Scientist: The starting design is an antibody Fv, and its target is a bacterial DUF2442 domain-containing protein.

The target sequence is: MATDIWFDQDKLYVNLSDGREIGIPLEWFPRLKNATPEQKSKWKLIGKGIGIHWSEIDEDIAVECLIQPEAFPILL

The starting Fv is: VH: QVQLVQSGAEVKKPGASVKVSCKASGYTINFRFFHWVRQAPGQGLEWMGYIILFFGTAKYNEKFKGKATMTSDTSASTAYMELSSLRSDDTAVYYCARLTHHSESSDYWGQGTTVTVSS VL: DIVMTQSPSTLSASVGDRVTITCKASQSIDDDLAWYQQKPGKAPKLLISDTDDLASGVPSRFSGSGSGTEFTLTISSLQPDDFATYFCQQYYDFLLTFGQGTKLEIK

Here is the predicted structure of the unmutated complex.
Amino acid sequence: MATDIWFDQDKLYVNLSDGREIGIPLEWFPRLKNATPEQKSKWKLIGKGIGIHWSEIDEDIAVECLIQPEAFPILL
Amino acid sequence: QVQLVQSGAEVKKPGASVKVSCKASGYTINFRFFHWVRQAPGQGLEWMGYIILFFGTAKYNEKFKGKATMTSDTSASTAYMELSSLRSDDTAVYYCARLTHHSESSDYWGQGTTVTVSS
Amino acid sequence: DIVMTQSPSTLSASVGDRVTITCKASQSIDDDLAWYQQKPGKAPKLLISDTDDLASGVPSRFSGSGSGTEFTLTISSLQPDDFATYFCQQYYDFLLTFGQGTKLEIK
Repeated sequence: MATDIWFDQDKLYVNLSDGREIGIPLEWFPRLKNATPEQKSKWKLIGKGIGIHWSEIDEDIAVECLIQPEAFPILL
Repeated sequence: QVQLVQSGAEVKKPGASVKVSCKASGYTINFRFFHWVRQAPGQGLEWMGYIILFFGTAKYNEKFKGKATMTSDTSASTAYMELSSLRSDDTAVYYCARLTHHSESSDYWGQGTTVTVSS
Repeated sequence: DIVMTQSPSTLSASVGDRVTITCKASQSIDDDLAWYQQKPGKAPKLLISDTDDLASGVPSRFSGSGSGTEFTLTISSLQPDDFATYFCQQYYDFLLTFGQGTKLEIK
């Protein structure tokens, strides 16, 4: 389950409740990549961390997807 | 905007099966939770489970394990729920829904699919 | 499972009345409580999330309060459009559960 979210220029970072920290390329999430820092900062957890919701850009991500990289389309 | 459009009403005999579809339209990221909720005639709402569209990964309410099978077709942006070994008490309206539970974003519900099981 | 119990099961009221519907959870659910309105033949509509946050487009006569195990939905001045069935729902756990519903009828 996710416990915390933050960004740098290129990635979304997620802390997991099992102690892992994962970094996900922003280009996999066009709405997040094109969002302002303020929009990206306005996130809330779904179900205590099974998902993440960004209200101003209407983006939801199931955390299970972030752990399984084959779930994401490869951007060319 | 997001729309959830469900397949039409079904009338089935006991022992048959039925497959209800829920097609998402509009901008959709395949990593969302799609919920299934049923409502028997004159009764309340029961959460059946969710599916993550891209993976086809499902989490079930224990009450419906063995009765319901949730699947997806990512290329068609469609979630499916199959009910097996139908009984008369499976008669209900079945909804698909996107539920975020945040006031800033609307929850989206399909129009419902009525499944009637009668001999 | 987290059991959600609503009271009353049926409520008769007149236009202009103040009505209150209660919802009890079998364990603490913090503020992870939503209220839905449902009219016959229609899908439920979200009214309130996080106990007291009104959803977009919901009239201000609707309000929510509570925490932990006890929650209320209040309609300050009942309108004709408000005669419907109301459900509470917890989302503290991924296993979502609904209250059994409260039917609000015209007196």

How do they sit together?

Colleague: Every structure and binding effect here is a prediction, not an experimental result. HC and LC mark the binder's heavy and light chains, each numbered sequentially.

HC F31 rests against target F29, I61 and C65 and makes a backbone hydrogen bond with A62. HC F33 covers target I46, I50, G51 and A62, while HC F54 and F55 lie near target A71. Around this nonpolar surface, HC R32 and R98 pair with target D60 and D58, and CDR-H3 meets target H53. LC D30 and D32 form salt bridges with target K48, and LC D50 with target K44.

Scientist: What does HC T57S, in CDR-H2, do in the first round?

Colleague: It is predicted to improve binding and becomes the baseline. Threonine only grazes target E64, whereas serine hydrogen-bonds to it. Dropping the methyl group may free the hydroxyl to face the carboxylate.

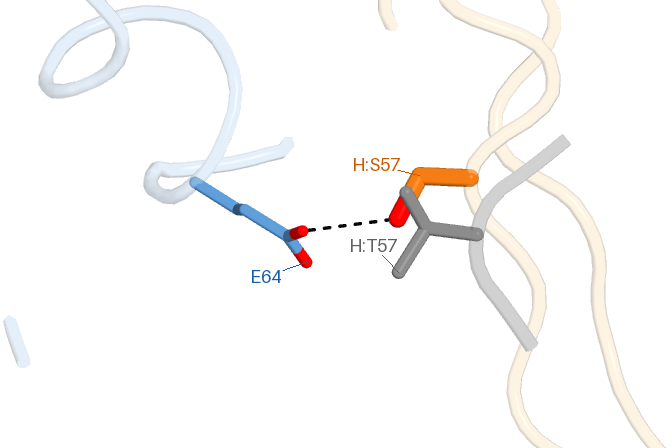
HC T57S is shown beside target E64, with the old side chain gray, the new one orange and the target blue. The close-ups each come from a single predicted structure, whose polar contacts are dashed; the text counts only contacts that most of the models share.

Scientist: What about HC F33Y with HC I52S?

Colleague: Predicted affinity is far lower, so the baseline stays. HC F33 lies against target I50, G51 and A62, and HC I52 against target A62 and E64. The edited binder cannot be placed reliably, so its contacts are unknown. Putting hydroxyls into this packing may be costly, but neither edit can be singled out.

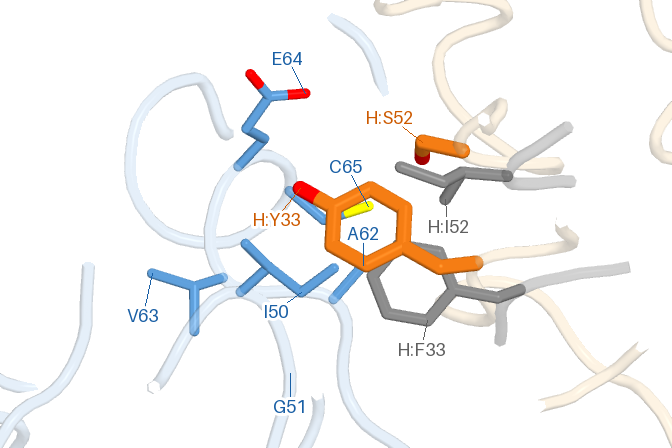
HC F33Y and I52S are shown with target I50, G51, A62 and E64.

Scientist: How do HC R32I, F33G and S105R fare with LC F94L?

Colleague: They are predicted to impair binding severely and are dropped. In the baseline, HC R32 pairs with target E59 and D60, HC S105 hydrogen-bonds to target H53, and LC F94 touches target I46, G47 and I50. No dependable arrangement emerges afterward. Removing the HC R32 charge and the HC F33 ring is a plausible cause, though any of the edits could contribute.

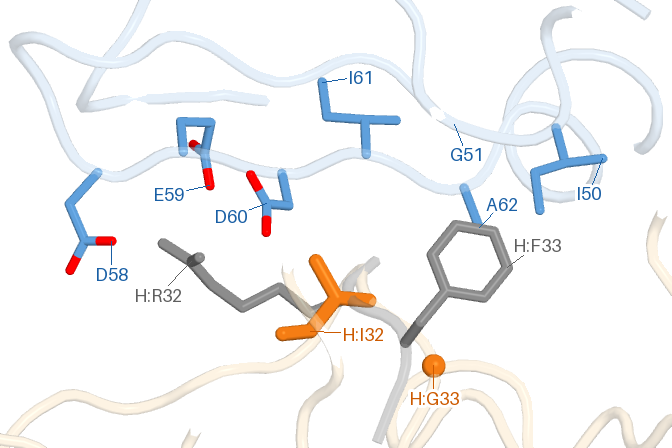
HC R32I and F33G are shown with target I50, G51, E59, D60 and A62.

Scientist: And HC F31Y, in CDR-H1?

Colleague: Predicted affinity is lower, leaving the baseline unchanged. Tyrosine keeps phenylalanine's contacts, reaches target D60 and F72, and hydrogen-bonds to E59. However, HC R32 loses its bond to the target D58 backbone, and LC F94 leaves target I46 and G47. Those losses may outweigh the local gain in this setting.

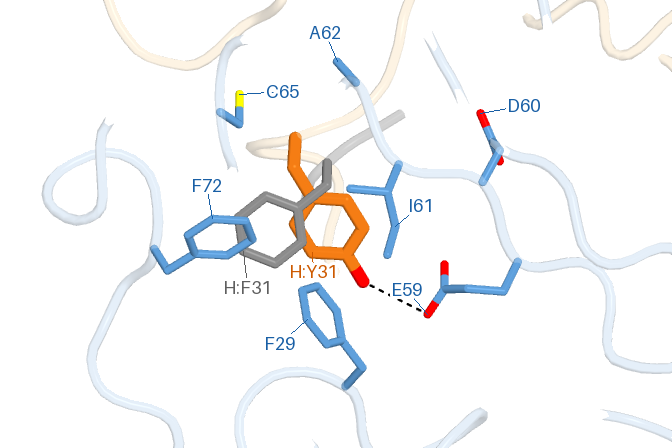
HC F31Y is shown among target F29, E59, I61, C65 and F72.

Scientist: What happens with HC F54Y, in CDR-H2?

Colleague: It is predicted to impair binding and is not kept. The ring trades target A71 for I74, while LC F94 loses target I46, G47 and I50. The added hydroxyl may fit this nonpolar spot poorly and shift the binder.

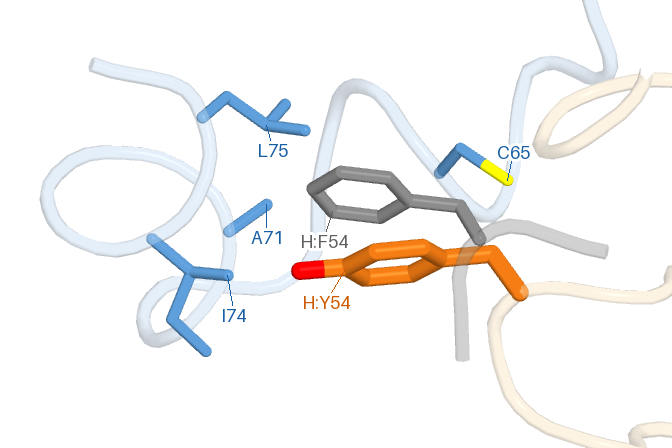
HC F54Y is shown near target C65, A71, I74 and L75.

Scientist: And LC F94Y, in CDR-L3?

Colleague: Predicted affinity falls, so the baseline holds. Phenylalanine touches target I46, G47 and I50, but tyrosine retains only I50. The salt bridges from LC D30 and D32 to target K48 also disappear, suggesting that the larger side chain disturbs how the light chain sits.

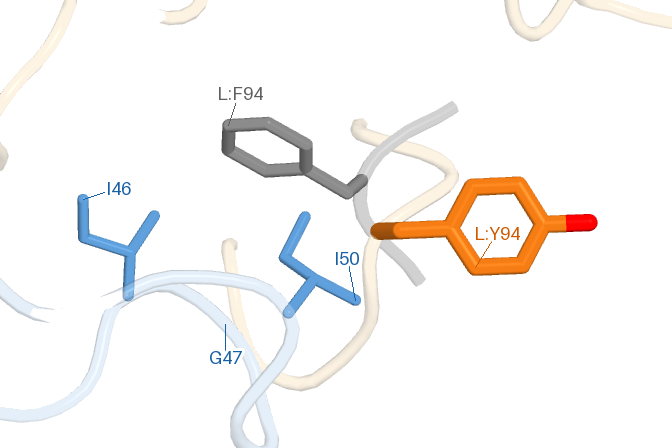
LC F94Y is shown with target I46, G47 and I50.

Scientist: This round pairs HC F54L with LC F94M. What results?

Colleague: Predicted affinity is essentially unchanged, and the pair is not adopted. HC L54 keeps target A71 and adds C65, while LC M94 keeps target I46 and I50 but loses G47. HC S105 gains a hydrogen bond to the target S55 backbone. Aromatic rings seem dispensable at the edited positions, although opposing effects could be cancelling.

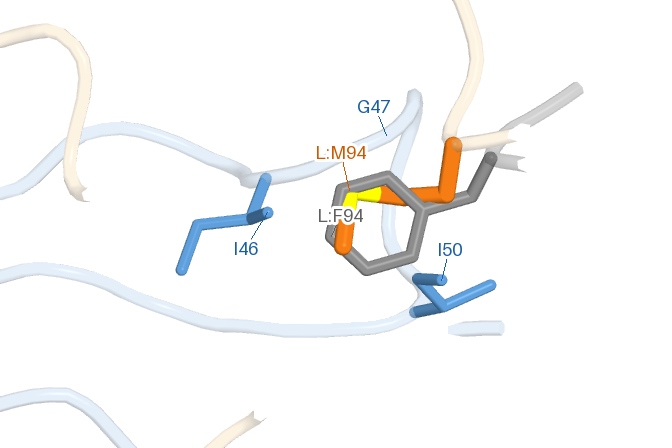
LC F94M is shown with target I46, G47 and I50.

Scientist: What does HC F33M do?

Colleague: It is predicted to impair binding, so phenylalanine stays. Methionine touches target I46 and I50 but gives up G51 and A62, and LC F94 loses target I46 and G47. A flat ring probably covers the surface around the small glycine and alanine better than a flexible chain does.

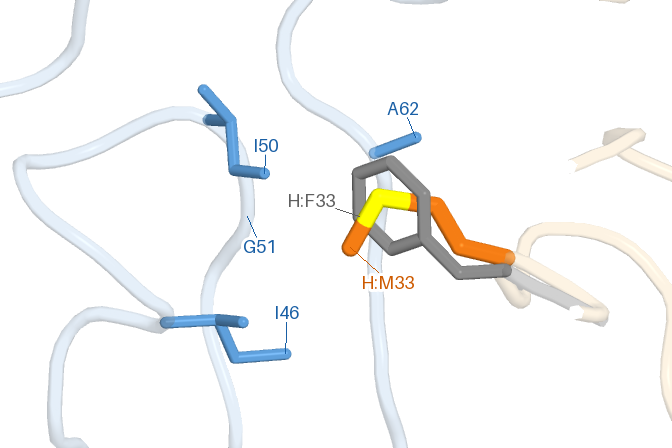
HC F33M is shown against target I46, I50, G51 and A62.

Scientist: How about HC S105E, in CDR-H3?

Colleague: Predicted affinity is lower, and serine remains. Glutamate preserves the hydrogen bond to target H53 but presses against D58. Repulsion between the carboxylates is the likely cost.

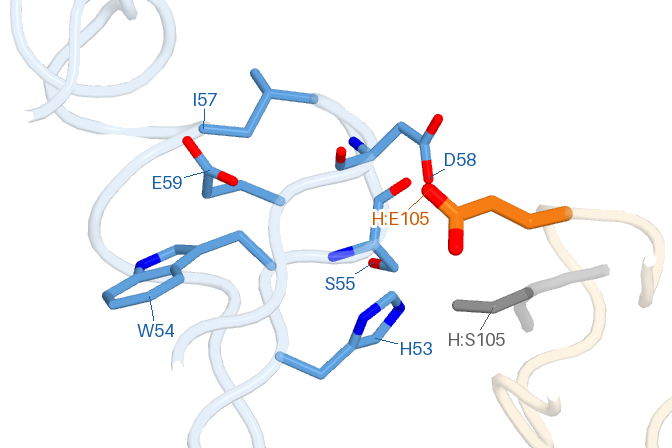
HC S105E is shown near target H53, S55 and D58.

Scientist: What comes of HC F33I, F54R and S57G with LC Y92R?

Colleague: The set is predicted to impair binding and is discarded. HC I33 keeps target I50 and A62 but loses G51, HC R54 meets target L75 instead of A71, and HC G57 gives up the bond to target E64. Where LC Y92 rests on target K48, arginine brings a like charge. LC D30 also loses its salt bridge, and LC F94 some packing. The penalty could come from any of these.

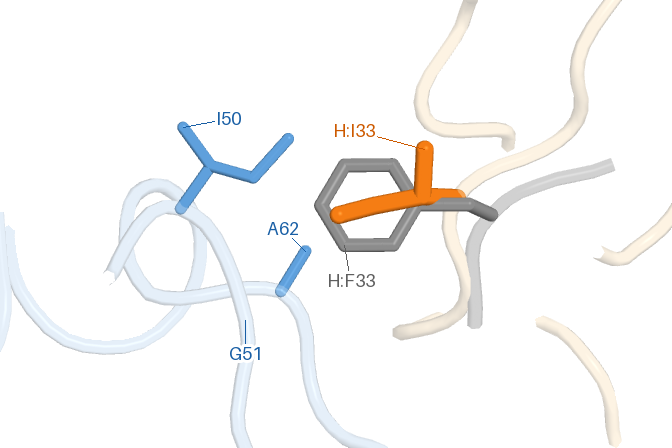
HC F33I is shown with target I50, G51 and A62.

Scientist: And HC T100H with H102Y, both in CDR-H3?

Colleague: Predicted affinity drops, so neither is carried forward. HC H100 still touches target H53, and HC Y102 keeps target K44 and H53 while adding a hydrogen bond to the L45 backbone. These local contacts do not explain the drop, though LC F94 does lose target I46 and G47.

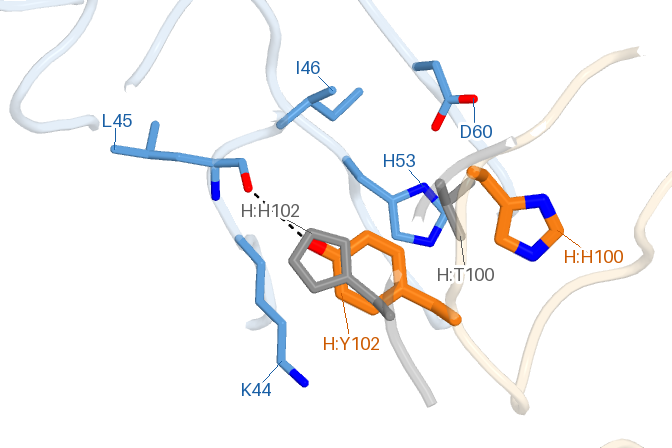
HC T100H and H102Y are shown with target K44, L45 and H53.

Scientist: What about HC Y27R, F31P, F33M and S105K together?

Colleague: They are predicted to impair binding greatly, and the baseline stands. The edits replace the rings lying on target R31, around I61 and around I50, as well as the serine bonded to H53. The new complex is too uncertain to read. Proline lacks a backbone NH and might disrupt the pairing with target A62, but its effect is not isolated.

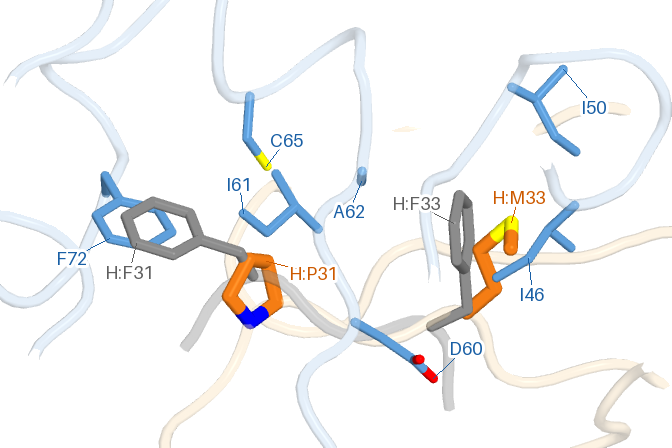
HC F31P and F33M are shown with target I50, I61, A62 and C65.

Scientist: How does HC Y50W, in CDR-H2, fare?

Colleague: Predicted affinity is lower, so tyrosine stays. Tryptophan settles against target I50, which tyrosine only brushes, but LC D30 and D32 lose target K48. The added bulk may gain packing at the expense of those salt bridges.

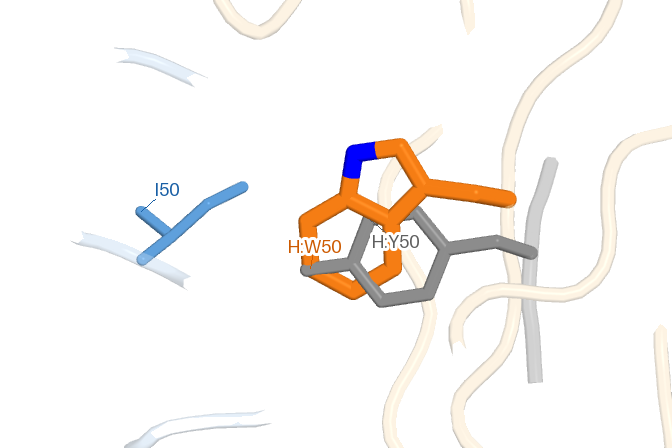
HC Y50W is shown beside target I50.

Scientist: And HC E104H, in CDR-H3?

Colleague: It is predicted to impair binding and is set aside. Histidine lies more fully against target S55 than glutamate does, and HC F54 gains target E70. Meanwhile, the salt bridges to target K48 break and LC F94 leaves target I46, so the cost may lie on the light chain's side.

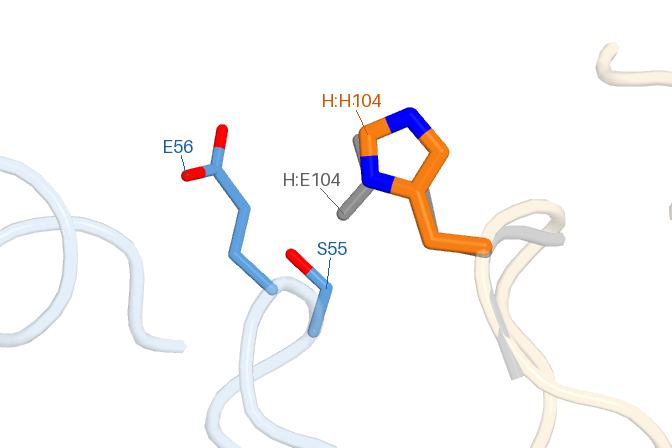
HC E104H is shown near target S55 and E56, with the old binder overlaid on the new pose.

Scientist: What about HC F31Y, R32K, F54L and F55I together?

Colleague: Predicted affinity is higher, and all four enter the baseline. HC Y31 again adds target D60, F72 and the hydrogen bond to E59. HC K32 keeps the salt bridges to target E59 and D60, bonds to the backbone of D60 instead of D58, and avoids arginine's close approach to the positive target R31. HC L54 adds target C65 and F72 to A71, while HC I55 keeps target C65 and Q68 and swaps A71 for E64. The gain comes despite losing the target K48 salt bridges and the contact between LC F94 and target I46.

Since HC F31Y alone lowers predicted affinity, context matters. Reduced repulsion or closer aliphatic packing could be responsible, but no single edit can take the credit.

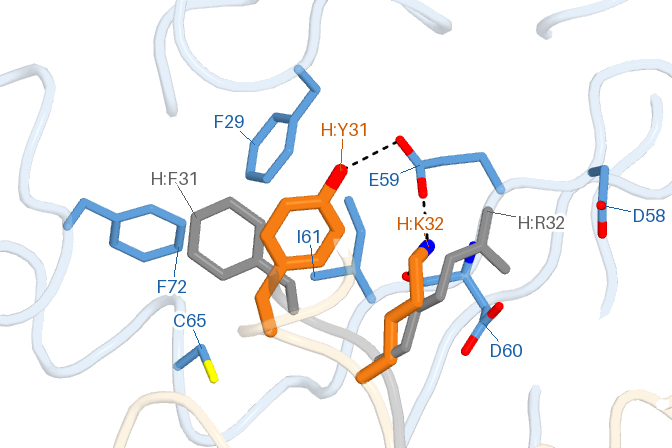
HC F31Y and R32K are shown with target F29, D58, E59, D60 and F72.

Scientist: What does LC Y92D, in CDR-L3, do?

Colleague: Predicted affinity stays about level, so the baseline keeps tyrosine. Packing against target K48 gives way to a salt bridge with it. The two ways of holding this lysine appear roughly equivalent.

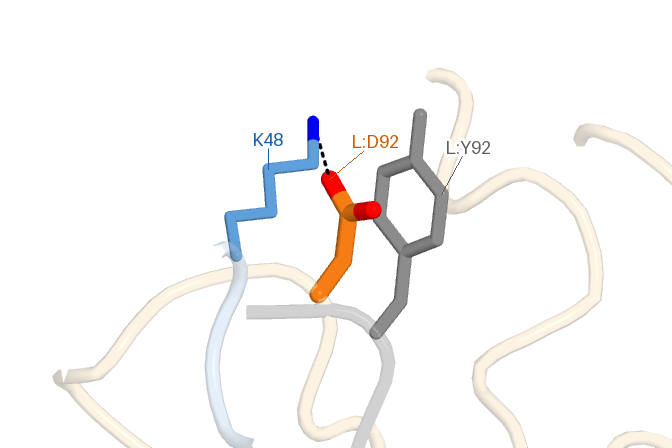
LC Y92D is shown beside target K48.

Scientist: And HC N30L with LC F94G?

Colleague: The pair is predicted to improve binding and is kept. HC N30 has no stable target contact, and leucine only skims target P73. LC F94 rests on target I50, whereas glycine makes just glancing contact with G47 and I50. Elsewhere, LC D30 and D32 regain their salt bridges to target K48. Removing the ring may let the light chain settle there, although the two edits are not separated.

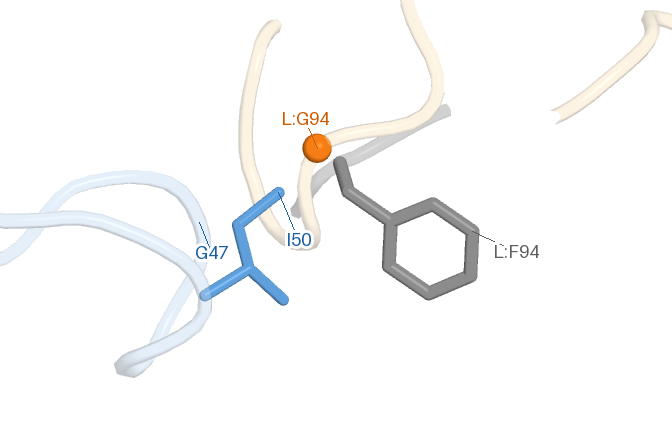
LC F94G is shown with target G47 and I50.

Scientist: Which design comes out best overall?

Colleague: This baseline, carrying HC N30L, F31Y, R32K, F54L, F55I and T57S with LC F94G. Its predicted affinity is far higher than the starting design's, with moderate confidence in the modelled interface.

Its sequence is: VH: QVQLVQSGAEVKKPGASVKVSCKASGYTILYKFFHWVRQAPGQGLEWMGYIILLIGSAKYNEKFKGKATMTSDTSASTAYMELSSLRSDDTAVYYCARLTHHSESSDYWGQGTTVTVSS VL: DIVMTQSPSTLSASVGDRVTITCKASQSIDDDLAWYQQKPGKAPKLLISDTDDLASGVPSRFSGSGSGTEFTLTISSLQPDDFATYFCQQYYDGLLTFGQGTKLEIK

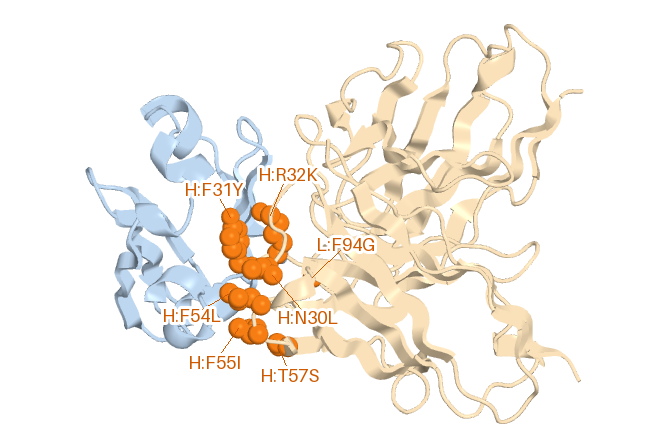
The final complex is shown with the target pale blue, the binder pale orange and the side chains that differ from the start as orange spheres.

Scientist: So what does this target want from a binder?

Colleague: The predictions favor a core built on CDR-H1: an aromatic at HC 31 with its backbone bonded to target A62, a positive residue at HC 32 for target E59 and D60, and phenylalanine at HC 33 over target I50, G51 and A62. Tyrosine and lysine at HC 31 and 32 are favored as a set with aliphatic residues at HC 54 and 55 around target C65. Serine at HC 57 suits target E64.

Around that core, the best design keeps HC I52 on target A62, HC R98 by target D58 and D60, and the original CDR-H3 against target H53. Its LC aspartates face target K44 and K48, and glycine at LC 94 is favored alongside leucine at HC 30.

The predictions argue against replacing HC F33, placing an acid beside target D58, or enlarging HC 50, HC 54 or LC 94 to a bigger aromatic. Any new local contact has to be weighed against what the rest of the interface gives up.